# Reshaping an antibody against a Clostridium XkdX family protein

The target was an XkdX family protein from Clostridium: MTTMQTLLGNILRNRINAELKKETKDFTTIQETIDIFLAGDKITTEQYAEFTNLIAPTNAESTAS

The starting binder was an antibody Fv: VH: EVQLVESGGGLVQPGGSLRLSCAASGFTSPRAFYHWVRQAPGKGLEWVARIFEKIGVARYADSVKGRFTISADTSKNTAYLQMNSLRAEDTAVYYCAKQTLDYENNGIYVWGQGTLVTVSS VL: DIQMTQSPSSLSASVGDRVTITCRASQDGGESKSNNVAWYQQKPGKAPKLLIYWATNLHSGVPSRFSGSGSGTDFTLTISSLQPEDFATYYCQQVYSNSYTFGQGTKVEIK

Co-folded model of the target and the binder:
Amino acid sequence: MTTMQTLLGNILRNRINAELKKETKDFTTIQETIDIFLAGDKITTEQYAEFTNLIAPTNAESTAS
Amino acid sequence: EVQLVESGGGLVQPGGSLRLSCAASGFTSPRAFYHWVRQAPGKGLEWVARIFEKIGVARYADSVKGRFTISADTSKNTAYLQMNSLRAEDTAVYYCAKQTLDYENNGIYVWGQGTLVTVSS
Amino acid sequence: DIQMTQSPSSLSASVGDRVTITCRASQDGGESKSNNVAWYQQKPGKAPKLLIYWATNLHSGVPSRFSGSGSGTDFTLTISSLQPEDFATYYCQQVYSNSYTFGQGTKVEIK
Repeated sequence: MTTMQTLLGNILRNRINAELKKETKDFTTIQETIDIFLAGDKITTEQYAEFTNLIAPTNAESTAS
Repeated sequence: EVQLVESGGGLVQPGGSLRLSCAASGFTSPRAFYHWVRQAPGKGLEWVARIFEKIGVARYADSVKGRFTISADTSKNTAYLQMNSLRAEDTAVYYCAKQTLDYENNGIYVWGQGTLVTVSS
Repeated sequence: DIQMTQSPSSLSASVGDRVTITCRASQDGGESKSNNVAWYQQKPGKAPKLLIYWATNLHSGVPSRFSGSGSGTDFTLTISSLQPEDFATYYCQQVYSNSYTFGQGTKVEIK
């Protein structure tokens, strides 16, 4: 993990944690940023999995048909 | 329960072109990397390329840069490898693999059965 | 690119033996270290099968006799009690941003 990946990952984690504290949560913009950062190698696949895990309970599982 | 089926392998002359397909089925998500990995007869595994399906950004091994193009069509749940300027050393079984990046996916890879590409005069 | 060197290249062992395979990354990222190392089993004519992800996590359905350890540049796959079905070639892979390099493989044969 590079210094930039560590910094950007910490920024993303802080934004996720701040959003989790809100009564009404919206991860749309945060998710877009996570996707763009992964595509540009600005975060690792490890960081991507962590952030997806942190927001997944809020996004409700979509396995029901 | 993603399943992958590769197709498009065959015999081709040096300098020729071939397009491989990797059809995914089952529950799938665009938050994934498709990978192509090849294995020359009697040799080890060699990573070739990957694409982030959702964004469409690709990466390549140095040995194939400028000759191969990976792409994905999310509406068809299919990835492709366009191989141009083929050489004898490109002879291999080509595997498609999918690395799912969703909440449940802690680095899990799903592999297809592979398709044989033979580059010979 | 990161090179992954496996040791040994081949080994022979008896059923019930403890088997250890090592994998060494040629470049330790000084600014970053990734423990995203995967271990695969491949039998002749078959696609590779995932055993271990993130260096230590056992993939679902893989027998508990398989385990992974290590960090940084040195990683180990251990089979605590070798079974007849464990005849295979084993590969490590460093999964890191733009590097997906495989080790050269270790062939495990039963005596």

All structures and outcomes here were computed, not measured. Binder residues carry H: (heavy) or L: (light), target residues have no prefix, and numbering is sequential along each chain.

The site centred on helical surface around D35, L38, A39 and Y48, with D41 in a connecting loop. CDR-H2 covered D35 through D41, while CDR-H1 and CDR-H3 shared Y48. The light chain reached E46 and the N-terminal M1. Each candidate was built on, and compared with, the best design so far, the incumbent.

## H:R31Y + L:E31S

Against the starting design, H:R31Y + L:E31S was a tie in predicted binding. In CDR-H1, arginine had rested against Q31 and Y48, whereas tyrosine only grazed Y48. The CDR-L1 serine gave up faint contact with M1 and T2. Neither original side chain seemed essential.

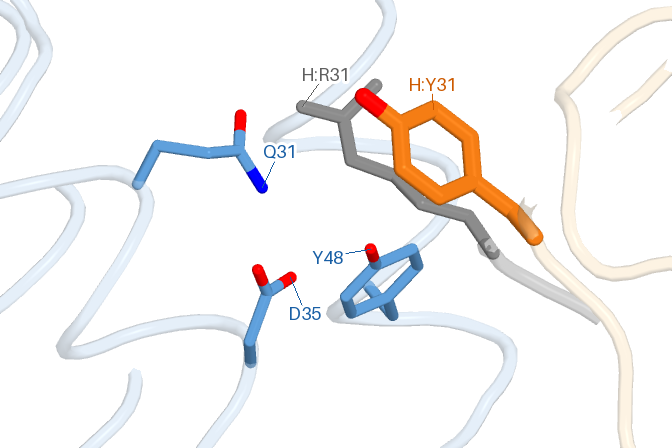
H:R31Y near Q31, D35 and Y48, with the old side chain gray, the new one orange and target residues blue. Here and below, any dashes link polar atoms that lie close in one sampled model; the description keeps to bonds found in a majority of the models.

## H:R50G + H:L101M

With H:R50G + H:L101M, the complex was predicted to form less readily. Glycine erased a CDR-H2 salt bridge to D41, while the CDR-H3 methionine kept T45 and Y48 and added L38. Losing a positive charge beside D41 may have outweighed the extra packing.

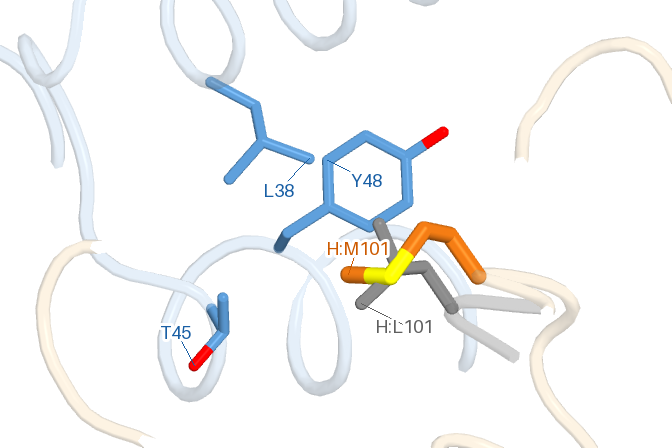
H:L101M beside L38, T45 and Y48.

## H:V57W + H:R59H

Carrying H:V57W + H:R59H, the binder appeared to match the incumbent's computed affinity. In CDR-H2, tryptophan extended the A39 contact to G40, while histidine lost arginine's salt bridge to D41. Either that bridge was dispensable or new packing offset it.

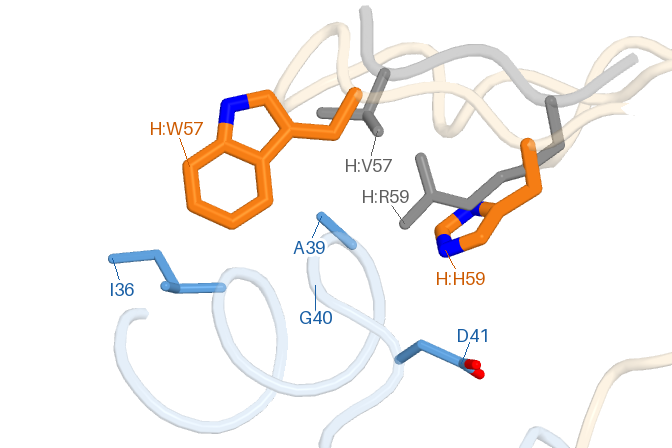
H:V57W and H:R59H near I36, A39, G40 and D41.

## H:R50K + H:N105R

H:R50K + H:N105R seemed to leave modelled complex formation unaffected. Lysine only brushed D41 where arginine had formed a salt bridge, though its retained charge may have sufficed. H:105, in CDR-H3, had no lasting contact before or after.

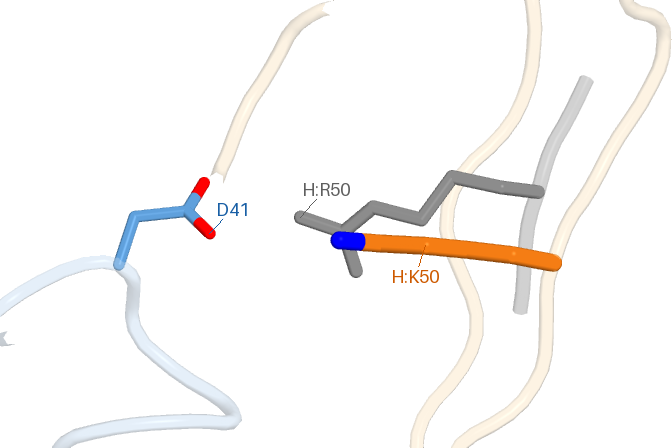
H:R50K beside D41.

## H:F52E + H:Y103F

For H:F52E + H:Y103F, predicted affinity was far lower, and the binder could not be reliably placed. H:F52 had covered D35, L38 and A39, and H:Y103 in CDR-H3 had met N53 and A56. A carboxylate facing hydrophobic surface and acidic D35 was a plausible cause, though the lost tyrosine hydroxyl could also have mattered.

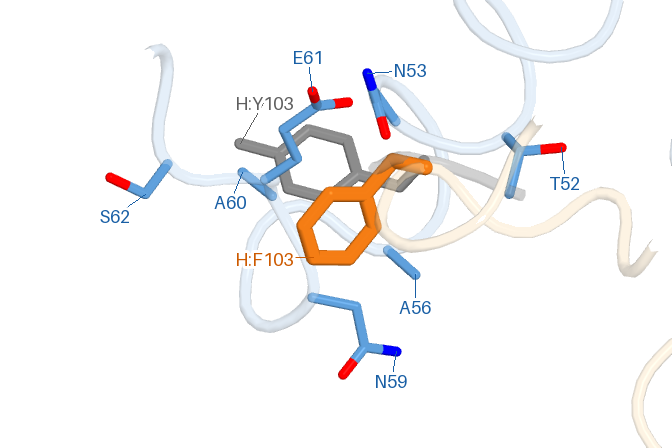
H:Y103F with T52, N53, A56 and nearby target residues.

## H:T100G + L:S32T

H:T100G + L:S32T had the advantage in predicted binding and became the incumbent. The CDR-L1 threonine kept serine's hydrogen bonds to the M1 backbone and, with its extra methyl, also nestled against M1. H:100 had no stable contact either way, but glycine may have let CDR-H3 settle differently. Elsewhere, H:R50 gained a hydrogen bond to the A39 backbone, and L:W54 reached A49.

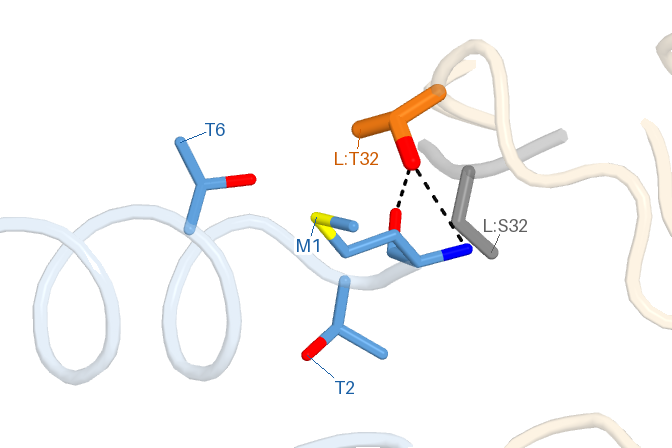
L:S32T near M1, T2 and T6.

## H:Q99H + H:E104F

After H:Q99H + H:E104F, the complex was expected to form less readily. In CDR-H3, histidine lost a light touch on T45, and phenylalanine leaned on A60 where glutamate had skimmed T58. Despite gains elsewhere, H:R50 lost its A39 hydrogen bond and H:F52 left Y48, suggesting a disturbed CDR-H2 fit.

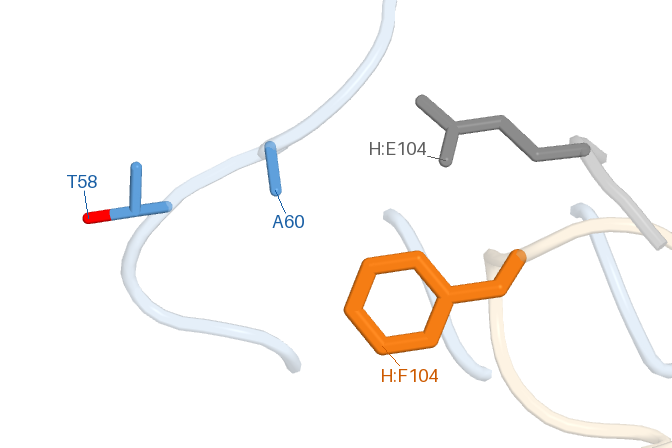
H:E104F near T58 and A60.

## H:F33I + H:E104S

With H:F33I + H:E104S in place, the binder was predicted to underperform the incumbent. The CDR-H1 phenylalanine had pressed against L38, which the smaller isoleucine scarcely reached. Serine dropped the marginal T58 contact. Poorer cover of L38 was a likely cost, although both candidates replacing H:E104 fell behind.

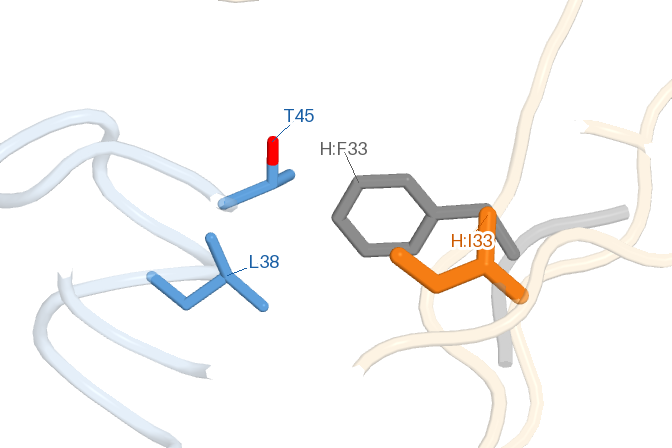
H:F33I beside L38 and T45.

## H:I55L + L:Y96L

Relative to the incumbent, H:I55L + L:Y96L left computed complex formation about the same. The CDR-H2 leucine kept D35 and traded A39 for I36, one hydrophobic neighbour for another. In CDR-L3, leucine lost only a glancing contact with T2.

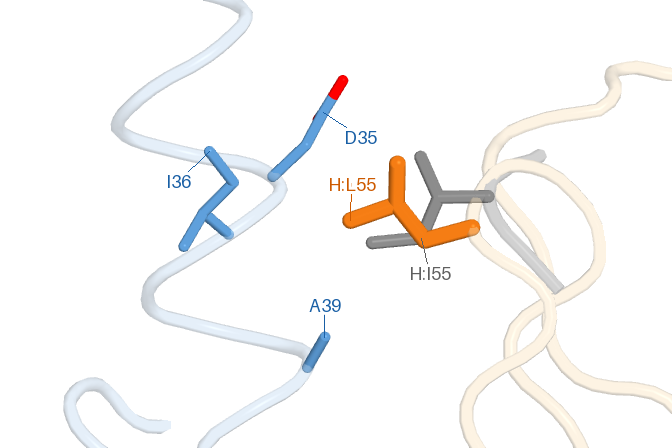
H:I55L near D35, I36 and A39.

## L:S34N + L:N98P

Predicted affinity for L:S34N + L:N98P was similar to the incumbent's. L:34 in CDR-L1 still only skimmed M1, and proline in CDR-L3 removed a tenuous D41 contact. Neither position had been gripping much.

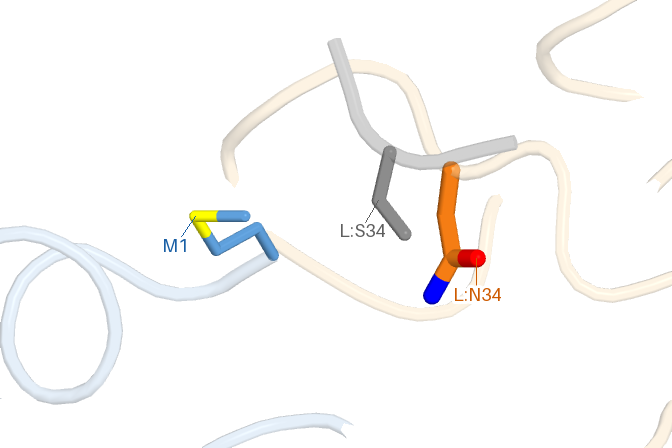
L:S34N beside M1.

## H:R50I + L:T32A

Against H:R50I + L:T32A, the incumbent held a large advantage in predicted binding, and no dependable bound structure emerged. Isoleucine could supply neither arginine's D41 salt bridge nor its A39 hydrogen bond, and alanine trimmed the side chain that had held M1. Either loss could have contributed.

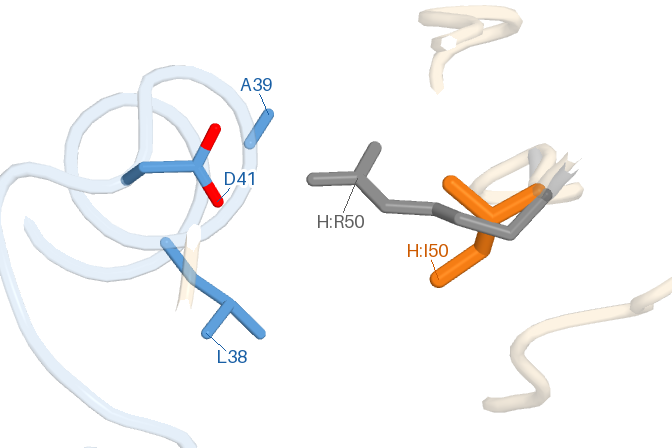
H:R50I laid onto the earlier design's pose, near L38, A39 and D41.

## H:F52I + H:Y103L

With H:F52I + H:Y103L, the complex was predicted to form far less readily, and its geometry was uncertain. H:F52 had spanned D35, L38, A39 and Y48, while H:Y103 lay along A49, E50 and N53. Both replacements were hydrophobic, so the broad shape of one or both rings probably mattered.

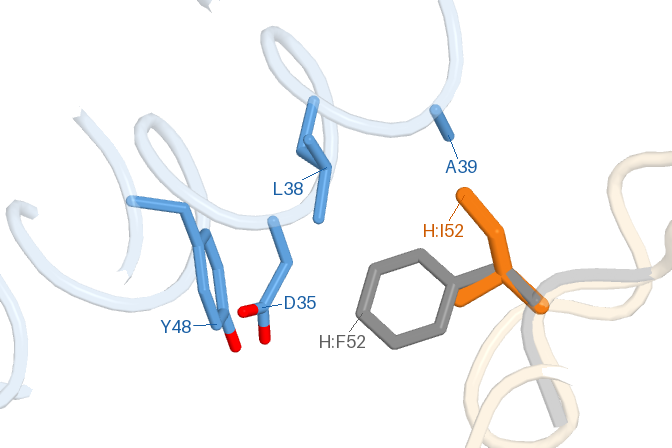
H:F52I laid onto the earlier design's pose, near D35, L38, A39 and Y48.

## H:I55V + H:D102F

Bearing H:I55V + H:D102F, the binder fell far short in modelled binding, with no trustworthy placement. Valine shortened a side chain that had rested on D35 and A39. Phenylalanine replaced a small, charged CDR-H3 residue that had just grazed A49. Crowding was possible, but the old contacts did not explain so large a drop.

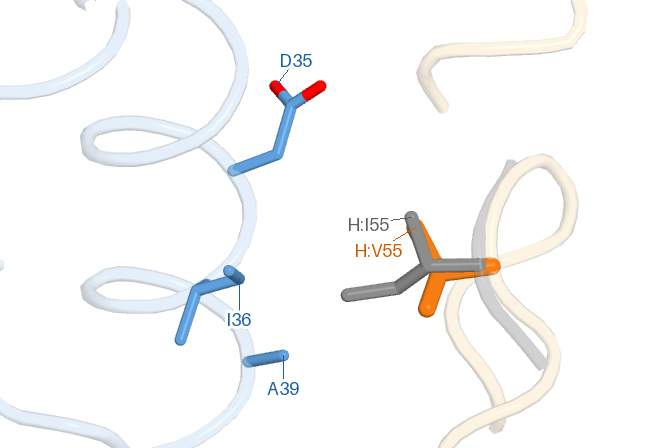
H:I55V laid onto the earlier design's pose, near D35, I36 and A39.

## H:F33E + L:Y96L

H:F33E + L:Y96L was predicted to strongly disfavor complex formation, leaving the bound arrangement unresolved. L:Y96 had hardly met T2, and leucine there had been tolerated earlier. Suspicion therefore fell on glutamate, which put a charge where a ring had covered hydrophobic L38.

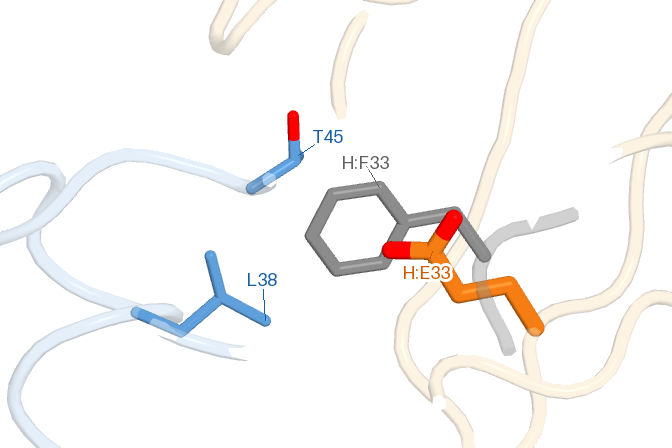
H:F33E near L38 and T45.

## H:F33P + H:K54V

Computed affinity for H:F33P + H:K54V was far lower, with no convincing docking. Proline removed the ring against L38 and may have distorted CDR-H1. In CDR-H2, valine could not reproduce lysine's salt bridge to D35.

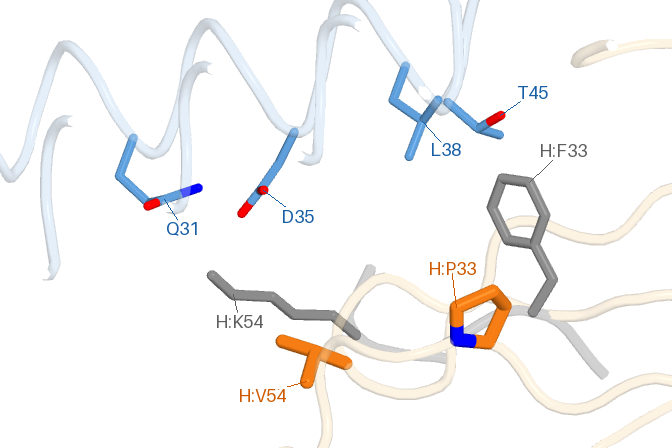
H:K54V and H:F33P near Q31, D35, L38 and T45.

## L:Y96L + L:S99P

L:Y96L + L:S99P won on predicted binding and became the incumbent. Leucine lightly touched Q5, D41 and T44 instead of T2, while L:99 stayed off the target. L:Y100 gained packing and a hydrogen bond with D41, and L:W54 reached T45. Proline may have set CDR-L3 in a helpful shape, but it was never tested alone.

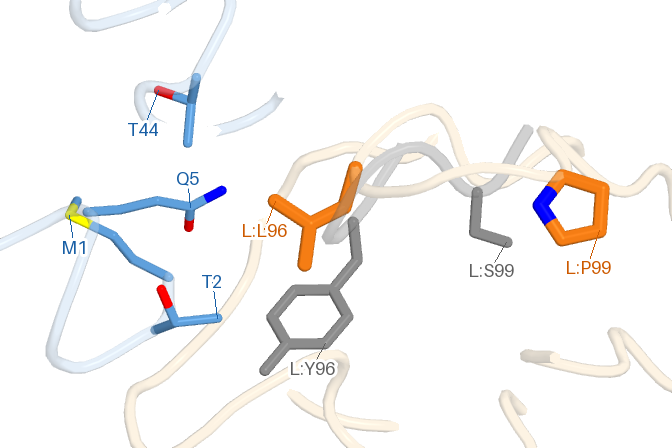
L:Y96L and L:S99P near M1, T2, Q5 and T44.

## H:D102T + L:N36S

After H:D102T + L:N36S, the complex was expected to form about as readily. H:102 still grazed A49, and L:36 in CDR-L1 still grazed T44. H:R31 gained a salt bridge to D35 while H:F52 slipped off L38 and Y48, perhaps an even trade.

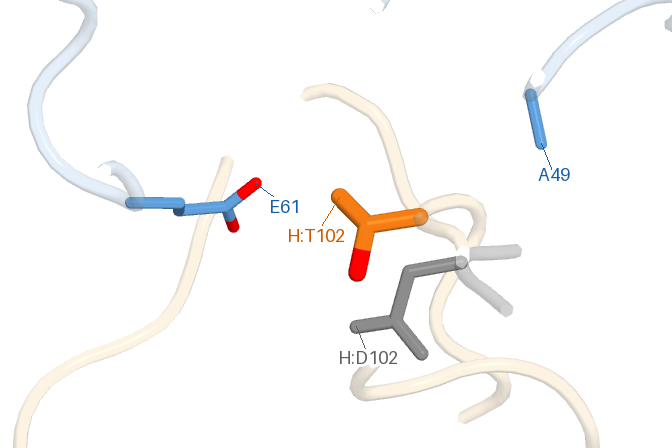
H:D102T near A49 and E61.

## L:K33S + L:N98T

With L:K33S + L:N98T, the binder was predicted to outbind the incumbent, and both replacements were kept. Serine gave up a faint CDR-L1 contact with M1. Threonine retained the backbone hydrogen bond to D41 and added packing and further hydrogen bonding there, as L:Y100 let go. Its hydroxyl and methyl plausibly suited this aspartate, although serine's share was unknown.

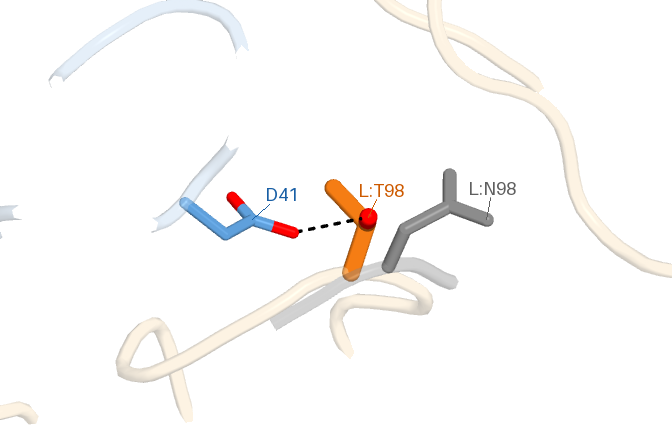
L:N98T beside D41.

## The resulting design

The best design combined H:T100G + L:S32T, L:Y96L + L:S99P and L:K33S + L:N98T: VH: EVQLVESGGGLVQPGGSLRLSCAASGFTSPRAFYHWVRQAPGKGLEWVARIFEKIGVARYADSVKGRFTISADTSKNTAYLQMNSLRAEDTAVYYCAKQGLDYENNGIYVWGQGTLVTVSS VL: DIQMTQSPSSLSASVGDRVTITCRASQDGGETSSNNVAWYQQKPGKAPKLLIYWATNLHSGVPSRFSGSGSGTDFTLTISSLQPEDFATYYCQQVLSTPYTFGQGTKVEIK

Its predicted binding was far better than the starting design's, and its interface was modelled with confidence.

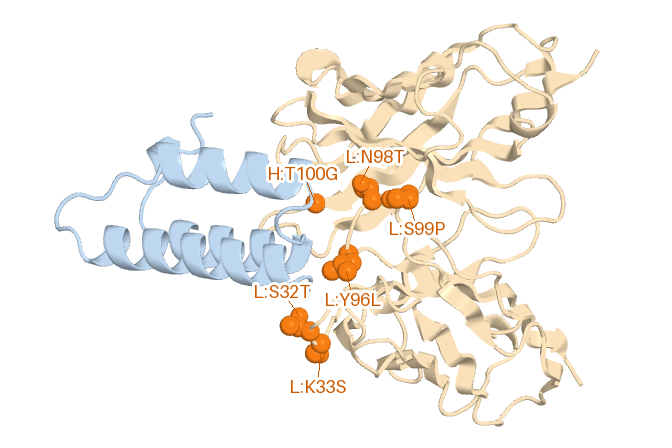
The final complex, with the target pale blue, the binder pale orange and side chains that differ from the start as orange spheres.

## What this target wanted

The predictions favored aromatic cover over the helical patch: H:F33 on L38, and H:F52 across D35, L38, A39 and Y48. Aliphatic H:I55 and H:L101 flanked them, while H:Y103 and L:W54 covered the stretch from T45 to A56. Positive charges met the acids, H:K54 at D35 and H:R50 at D41, where lysine was also tolerated.

Predicted gains came from pairs of replacements around that core. They left glycine at H:100, small polar residues at L:32 and L:33, and a CDR-L3 with L:L96 against M1 and Q5, L:T98 hydrogen bonding to D41, and proline at L:99.

Replacements always came in pairs, so individual blame remained an inference. Still, the predictions argued against removing the rings at H:33 or H:52, placing acids beside L38, or leaving H:50 uncharged.